The target is a TraR/DksA family transcriptional regulator from Alkalimonas.

Target sequence: MSIRLNQLRTRLLEEQQQLQQHIAHVLAGQPSLDYQQLHLKLQQLPLPRWPELLLHWHTPELRGPSKRLEAVQAALSQMEIGLYGICCDCENRIEAKRLERDPAEQRCAQCRFSG

Starting minibinder: NKEFIKAILKLLKELIKLNVSEEEVEEILKKAIREEAGGHLSEDEIEKLLESVLPYWRVLRRRRRRRQ

Backbone model:
Amino acid sequence: MSIRLNQLRTRLLEEQQQLQQHIAHVLAGQPSLDYQQLHLKLQQLPLPRWPELLLHWHTPELRGPSKRLEAVQAALSQMEIGLYGICCDCENRIEAKRLERDPAEQRCAQCRFSG
Amino acid sequence: NKEFIKAILKLLKELIKLNVSEEEVEEILKKAIREEAGGHLSEDEIEKLLESVLPYWRVLRRRRRRRQ
Repeated sequence: MSIRLNQLRTRLLEEQQQLQQHIAHVLAGQPSLDYQQLHLKLQQLPLPRWPELLLHWHTPELRGPSKRLEAVQAALSQMEIGLYGICCDCENRIEAKRLERDPAEQRCAQCRFSG
Repeated sequence: NKEFIKAILKLLKELIKLNVSEEEVEEILKKAIREEAGGHLSEDEIEKLLESVLPYWRVLRRRRRRRQ
């Protein structure tokens, strides 16, 4: 169990780094003054604060990556506090197959498909 | 330490119900962590624990807002 949890944690940490790099690359490669301002603001923030700013800024091309970063960070947070694999809606365990497919999964199958 | 995490989670659930600002949540959580630690955690360790809890709380808060 601890070896499997460490493997999932490693996958999440790698994805977090890739998302940070991708978001920064997208912003640095744009001549838009709006993106340059966003990039400067992000450089002043710790990574856990990035999703809220990015989602509020309303950048459609970064919406998917930003939501993914938030989910990855939530899963890492759950690992830190001992709640990894617990559905955020019903508090039942999330199915192991779902967590293997997506380590950042936050809901069990029942809650995901009923709501 | 399970009791500690349990107390913090109970507080998080109450804070979501009250719809308080994130700044207020951070202050309330930091104070609760400090009290529960009973002097066994440095301010740096308290801040690190706070930062580790907040990403999960933000997801819970976002889901509550959708239901409203």

All structures and binding changes here are computed by a model, not measured.

## Round 1

Is a binder carrying p.Ile5Ser, p.Ser52Ala, p.Arg62Ile and p.Arg63Gln predicted to bind more tightly than the starting design?

Result: No, predicted binding is essentially unchanged. The binder loses salt bridges to target Glu70 and Asp89, perhaps offset by new hydrogen bonds to target Arg107 and the Ile81 backbone. The starting sequence remains the working design.

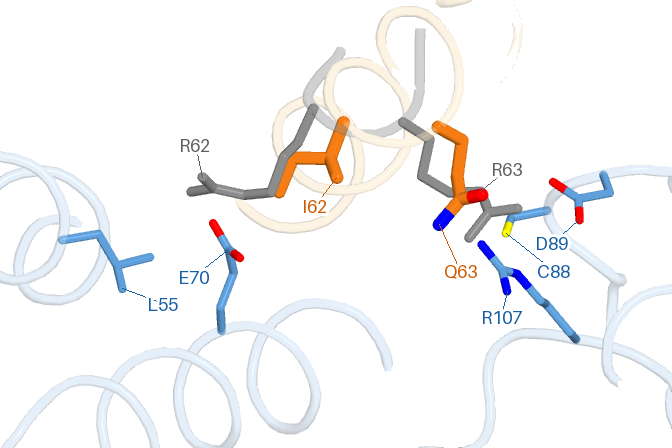
The replacements p.Arg63Gln and p.Arg62Ile near target Glu70, Asp89 and Arg107, with old side chains gray, new ones orange and target residues blue. Dashes in these pictures mark polar contacts in a single prediction; the text goes by what most predictions agree on, which may be fewer bonds.

## Round 2

Do p.Ile5Lys, p.Leu9Ile and p.Tyr56Val make a stronger predicted binder, or a weaker one?

Result: A weaker one. The original residues rest against target Gln78, Ile81 and Leu83. The variant cannot be placed reliably on the target, so no new contacts explain the loss.

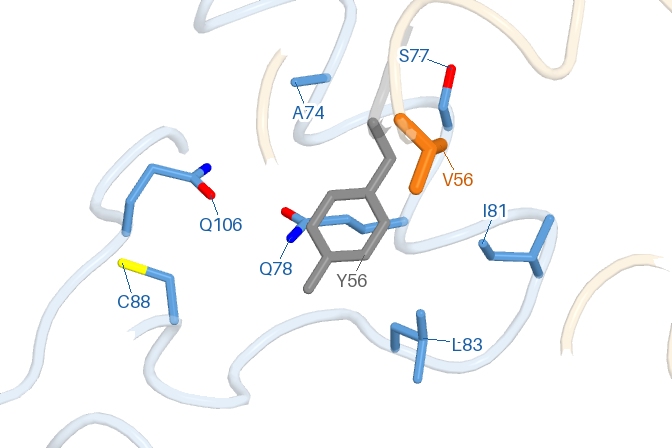
The p.Tyr56Val site with target Gln78, Ile81 and Leu83.

## Round 3

If we introduce p.Glu22Pro, p.Tyr56Gln and p.Arg62Tyr, does predicted binding go down?

Result: Yes, it drops. Binder Gln56 trades the ring's packing against target Gln78 and Leu83 for hydrogen bonds to Ala74 and Ser77, possibly a poor exchange. Binder Tyr62 touches target Glu70 but cannot keep the salt bridge.

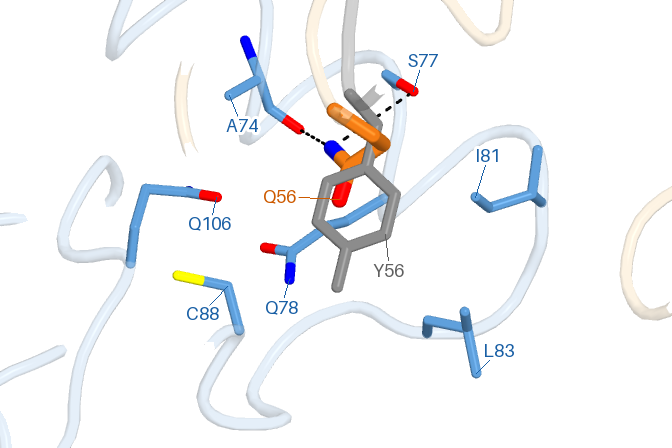
The p.Tyr56Gln site with target Ala74, Ser77 and Gln78.

## Round 4

Do p.Leu49Phe, p.Val59Phe and p.Arg62Met tighten predicted binding?

Result: Yes, by a large margin. Binder Phe49 reaches target Ile81, where leucine made no lasting contact. Binder Phe59 keeps valine's contacts with target Glu70 and Ala74 and adds Cys88 and Gln106. Binder Met62 swaps a salt bridge for packing against target Glu52, Leu55 and Glu70.

Together, these side chains probably bury enough surface to outweigh the lost salt bridges, including those to target Arg49. All three enter the working design.

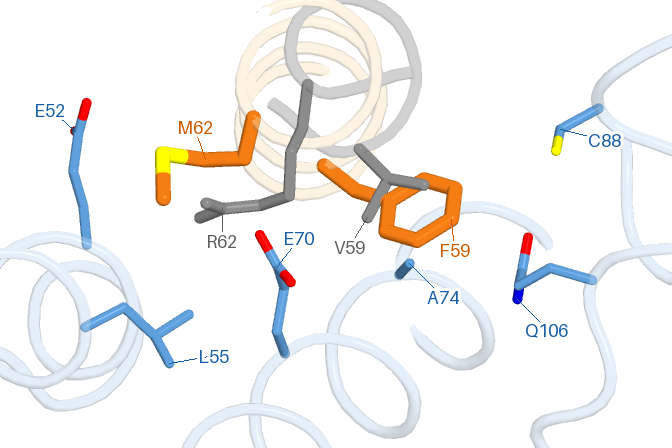
The p.Val59Phe and p.Arg62Met sites with target Leu55, Glu70, Ala74 and Cys88.

## Round 5

With p.Leu9Asn, p.Phe49Trp and p.Arg61Tyr, is the modelled binder stronger or weaker?

Result: Weaker. Binder Trp49 still touches target Ile81, but binder positions 61 and 65 lose their salt bridges to target Glu52. Binder Asn9 hydrogen-bonds to target Glu91, though its polar amide may suit neighboring Leu83 less well than leucine does.

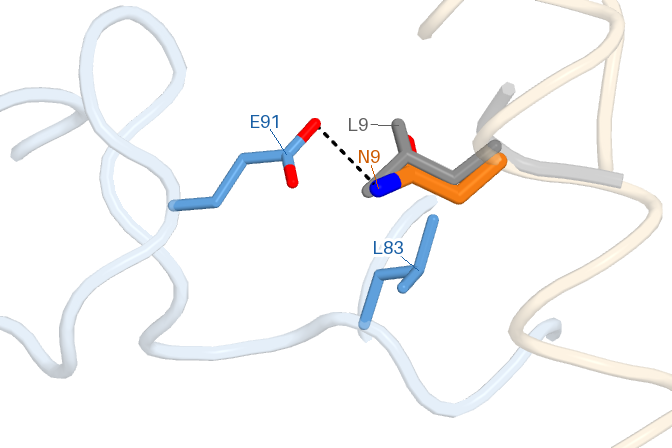
The p.Leu9Asn site with target Leu83 and Glu91.

## Round 6

Does predicted binding fall with p.Lys6Met, p.Ser52Ala and p.Arg63Glu?

Result: No, it goes up. Binder position 63 gives up target Asp89 but turns a like-charge encounter with target Arg107 into a salt bridge, a plausible source of the gain. Binder Ala52 keeps serine's contacts, and Met6 only grazes target Glu91. All three carry forward.

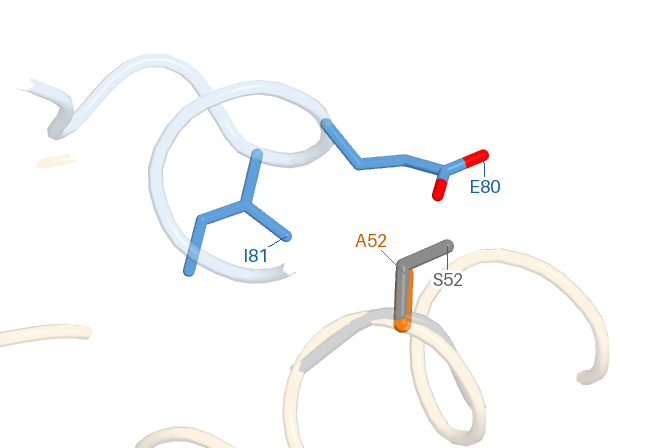
The p.Ser52Ala site with target Glu80 and Ile81.

## Round 7

Is the variant with p.Lys13Val, p.Glu22Ala and p.Glu63Arg expected to bind more tightly?

Result: No, predicted binding is far weaker. Binder Val13 loses lysine's salt bridge to target Glu91 and hydrogen bond to the Cys88 backbone. Binder Ala22 drops a bridge to target Arg49, while binder Arg63 regains target Asp89 but again faces positive Arg107. Poorer charge matching is a likely cause.

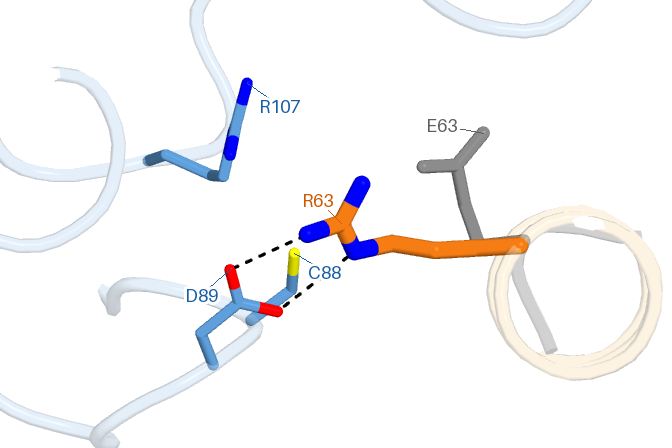
The p.Glu63Arg site with target Cys88, Asp89 and Arg107.

## Round 8

Which better describes the variant with p.Glu26Gln, p.Phe49Tyr and p.Leu60Ala: a stronger predicted binder, or a weaker one?

Result: A much weaker one. Binder Gln26 loses a salt bridge to target Arg49, and Ala60 a faint contact with target Cys88, while Tyr49 adds a hydrogen bond to target Ile81. Binder Lys13 and Arg61 also lose interactions, but the contacts don't fully explain so large a drop.

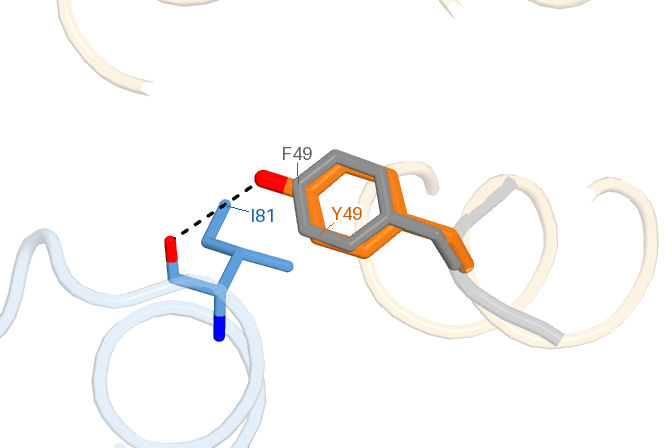
The p.Phe49Tyr site with target Ile81.

## Round 9

If we introduce p.Glu22Arg, p.Arg61Leu and p.Arg66Glu, does modelled binding go down?

Result: No, it holds steady. The reversed charges find new partners: binder position 22 switches its salt bridge from target Arg49 to Glu52, and position 66 from target Glu70 to target Arg63 and Lys67. That may compensate for binder Leu61 letting go of target Glu52. The working design stays.

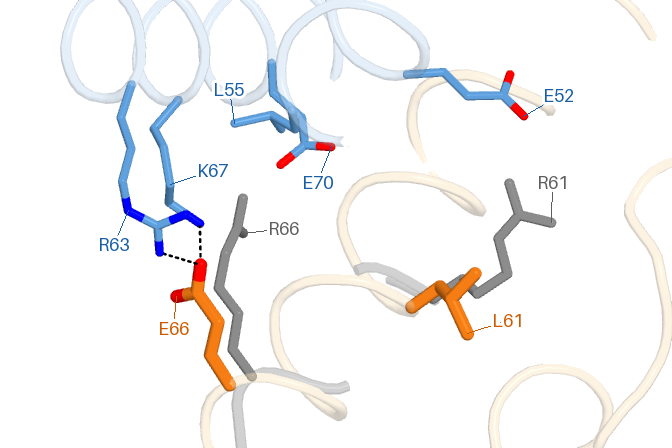
The p.Arg66Glu and p.Arg61Leu sites with target Glu52, Arg63, Lys67 and Glu70.

## Round 10

Do p.Lys2Phe, p.Ile5Ser, p.Lys48Arg and p.Pro55Thr give tighter computed binding?

Result: Yes, they do. Previously idle binder positions join in, with Phe2 lying against target Ile86 and Arg48 pairing with target Glu80. Binder Ser5 adds a hydrogen bond to the target's Ile81 backbone, while Thr55 keeps contact with target Ser77. The broader footprint may explain the gain, and all four are kept.

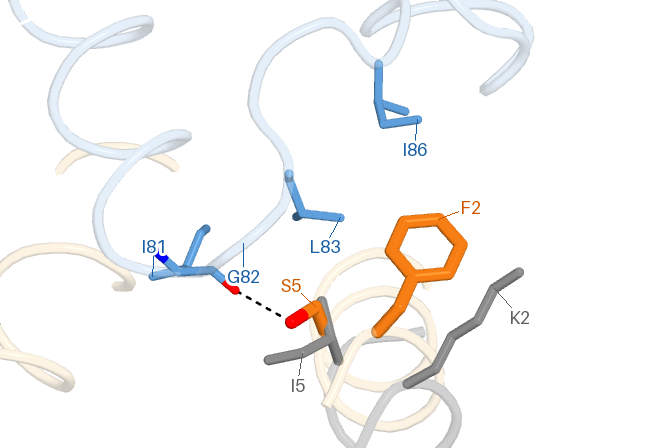
The p.Ile5Ser and p.Lys2Phe sites with target Ile81, Gly82, Leu83 and Ile86.

## Round 11

Do p.Ser5Met, p.Tyr56Gln, p.Arg61His and p.Arg67Asp strengthen or weaken predicted binding?

Result: They weaken it. Binder Gln56 again substitutes hydrogen bonds for aromatic packing, and Met5 loses serine's hydrogen bond. Salt bridges to target Glu52 and Asp89 also disappear, so the cause may be shared.

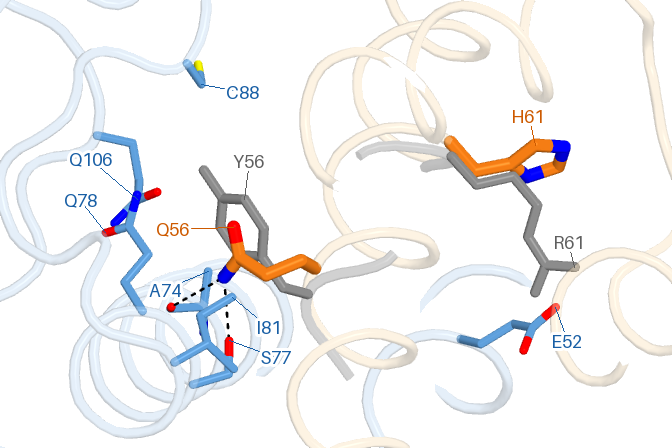
The p.Tyr56Gln and p.Arg61His sites with target Glu52, Ala74, Ser77 and Gln78.

## Round 12

Does expected binding drop with p.Asn1Ser, p.Lys10Gly and p.Phe59Tyr?

Result: No, it stays about level. Binder Tyr59 touches the same target residues as phenylalanine, suggesting that either ring fits. The lost salt bridge from binder Lys10 to target Glu91 appears dispensable. None of these replacements is kept.

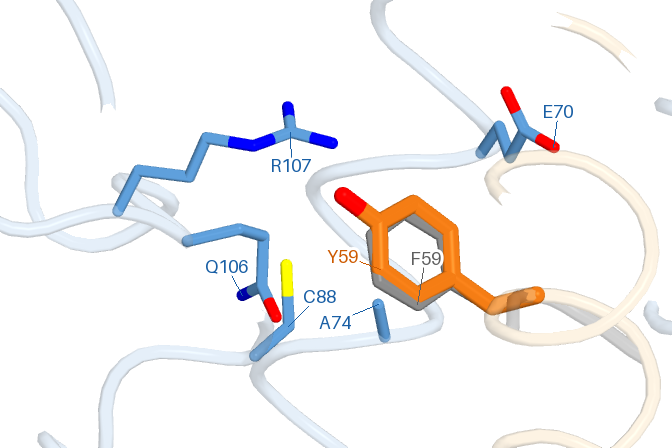
The p.Phe59Tyr site with target Glu70, Ala74, Cys88 and Gln106.

## Round 13

Are p.Glu51Asp, p.Met62Glu and p.Arg65Leu predicted to tighten binding?

Result: No, it is essentially unchanged, and the working design stands. Binder Glu62 gives up methionine's packing and sits near acidic target Glu52 and Glu70, while binder Leu65 loses a salt bridge. A new hydrogen bond from Glu62 to target His56 may partly compensate.

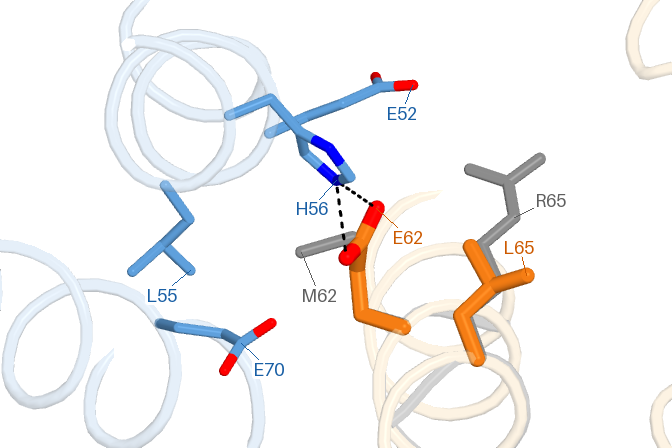
The p.Met62Glu and p.Arg65Leu sites with target Glu52, Leu55, His56 and Glu70.

## Round 14

With p.Arg48Asp, p.Tyr56Phe, p.Arg58Lys and p.Arg67Tyr, is the predicted binder stronger or weaker?

Result: Weaker. Binder Phe56 still packs against the target but lacks the hydroxyl that bonds to target Gln78. Salt bridges to target Glu80 and Asp89 vanish too, so the hydroxyl's own contribution is uncertain.

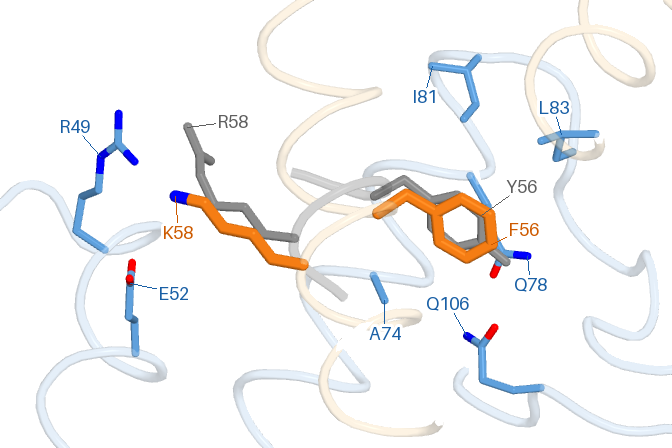
The p.Tyr56Phe and p.Arg58Lys sites with target Arg49, Gln78 and Ile81.

## Round 15

If we introduce p.Ser5Glu, p.Lys13Glu and p.Phe59Met, does computed binding go down?

Result: Yes, it drops. Binder Glu13 puts a negative charge beside target Glu91, probably turning attraction into repulsion. Binder positions 5 and 13 lose their hydrogen bonds to the target backbone, and Met59 no longer reaches target Cys88 or Gln106.

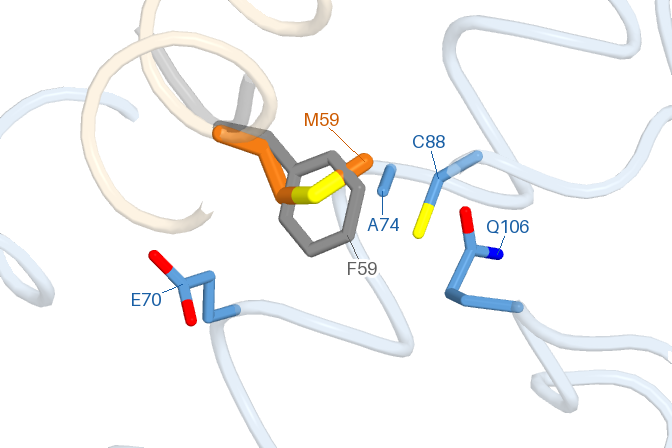
The p.Phe59Met site with target Glu70, Ala74, Cys88 and Gln106.

## Round 16

Do p.Arg48Ser, p.Phe49Tyr and p.Glu63Gln give tighter predicted binding?

Result: No, it is about the same. Binder Ser48 and Gln63 replace salt bridges to target Glu80 and Arg107 with hydrogen bonds, which apparently suffice. Binder Tyr49 stays against target Ile81, suggesting it was not the sole problem in round 8.

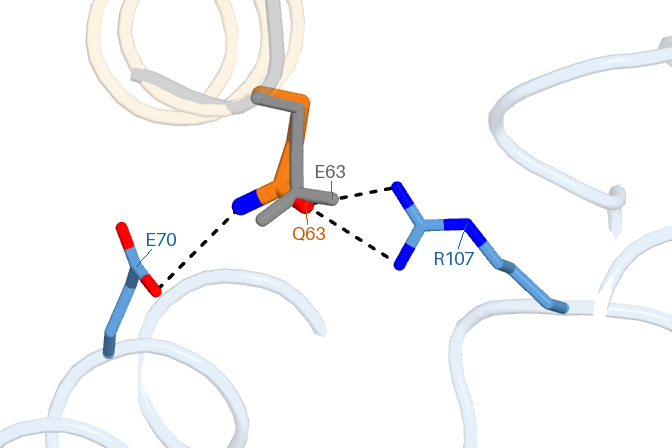
The p.Glu63Gln site with target Glu70 and Arg107.

## What the target wants

The best design is the one from round 10, which also carries the replacements of rounds 4 and 6. It is predicted to bind far better than the start, with a confidently modelled interface.

Final sequence: NFEFSMAILKLLKELIKLNVSEEEVEEILKKAIREEAGGHLSEDEIERFLEAVLTYWRFLRMERRRRQ

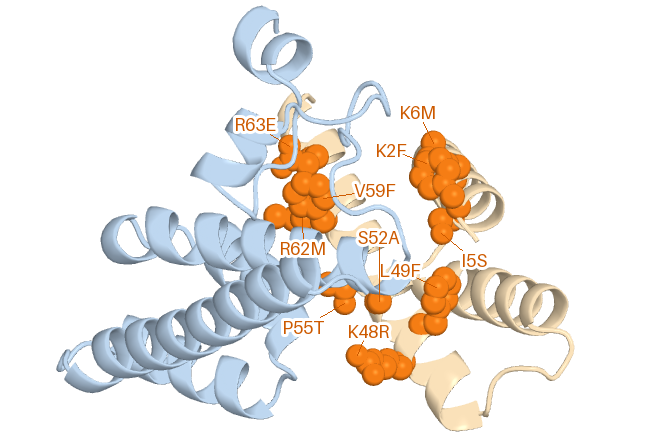
The final complex, with the target pale blue, the binder pale orange and side chains that differ from the start as orange spheres.

Replacements always come in groups here, so individual preferences are inferences. The predictions favor an aromatic core on the binder's third helix: Phe49 against target Ile81, Tyr56 packed and hydrogen-bonded to target Gln78, and Phe59 spanning target Glu70, Ala74, Cys88 and Gln106. Tyrosine also appears acceptable at 49 and 59.

On the binder's first helix, they favor side chains that fit the target's loop: nonpolar Phe2 and Leu9 against target Ile86 and Leu83, a small hydrogen-bonding Ser5, and positive Lys13 opposite target Glu91. Binder position 63 seems to suit glutamate or glutamine beside target Arg107, while positions 10, 62, 65 and 66 look more forgiving.

The predictions argue against shedding several salt bridges without gaining new partners, and against removing the ring at binder position 59. Above all, they favor keeping binder Tyr56 and Lys13, since every variant that replaces either has weaker predicted binding.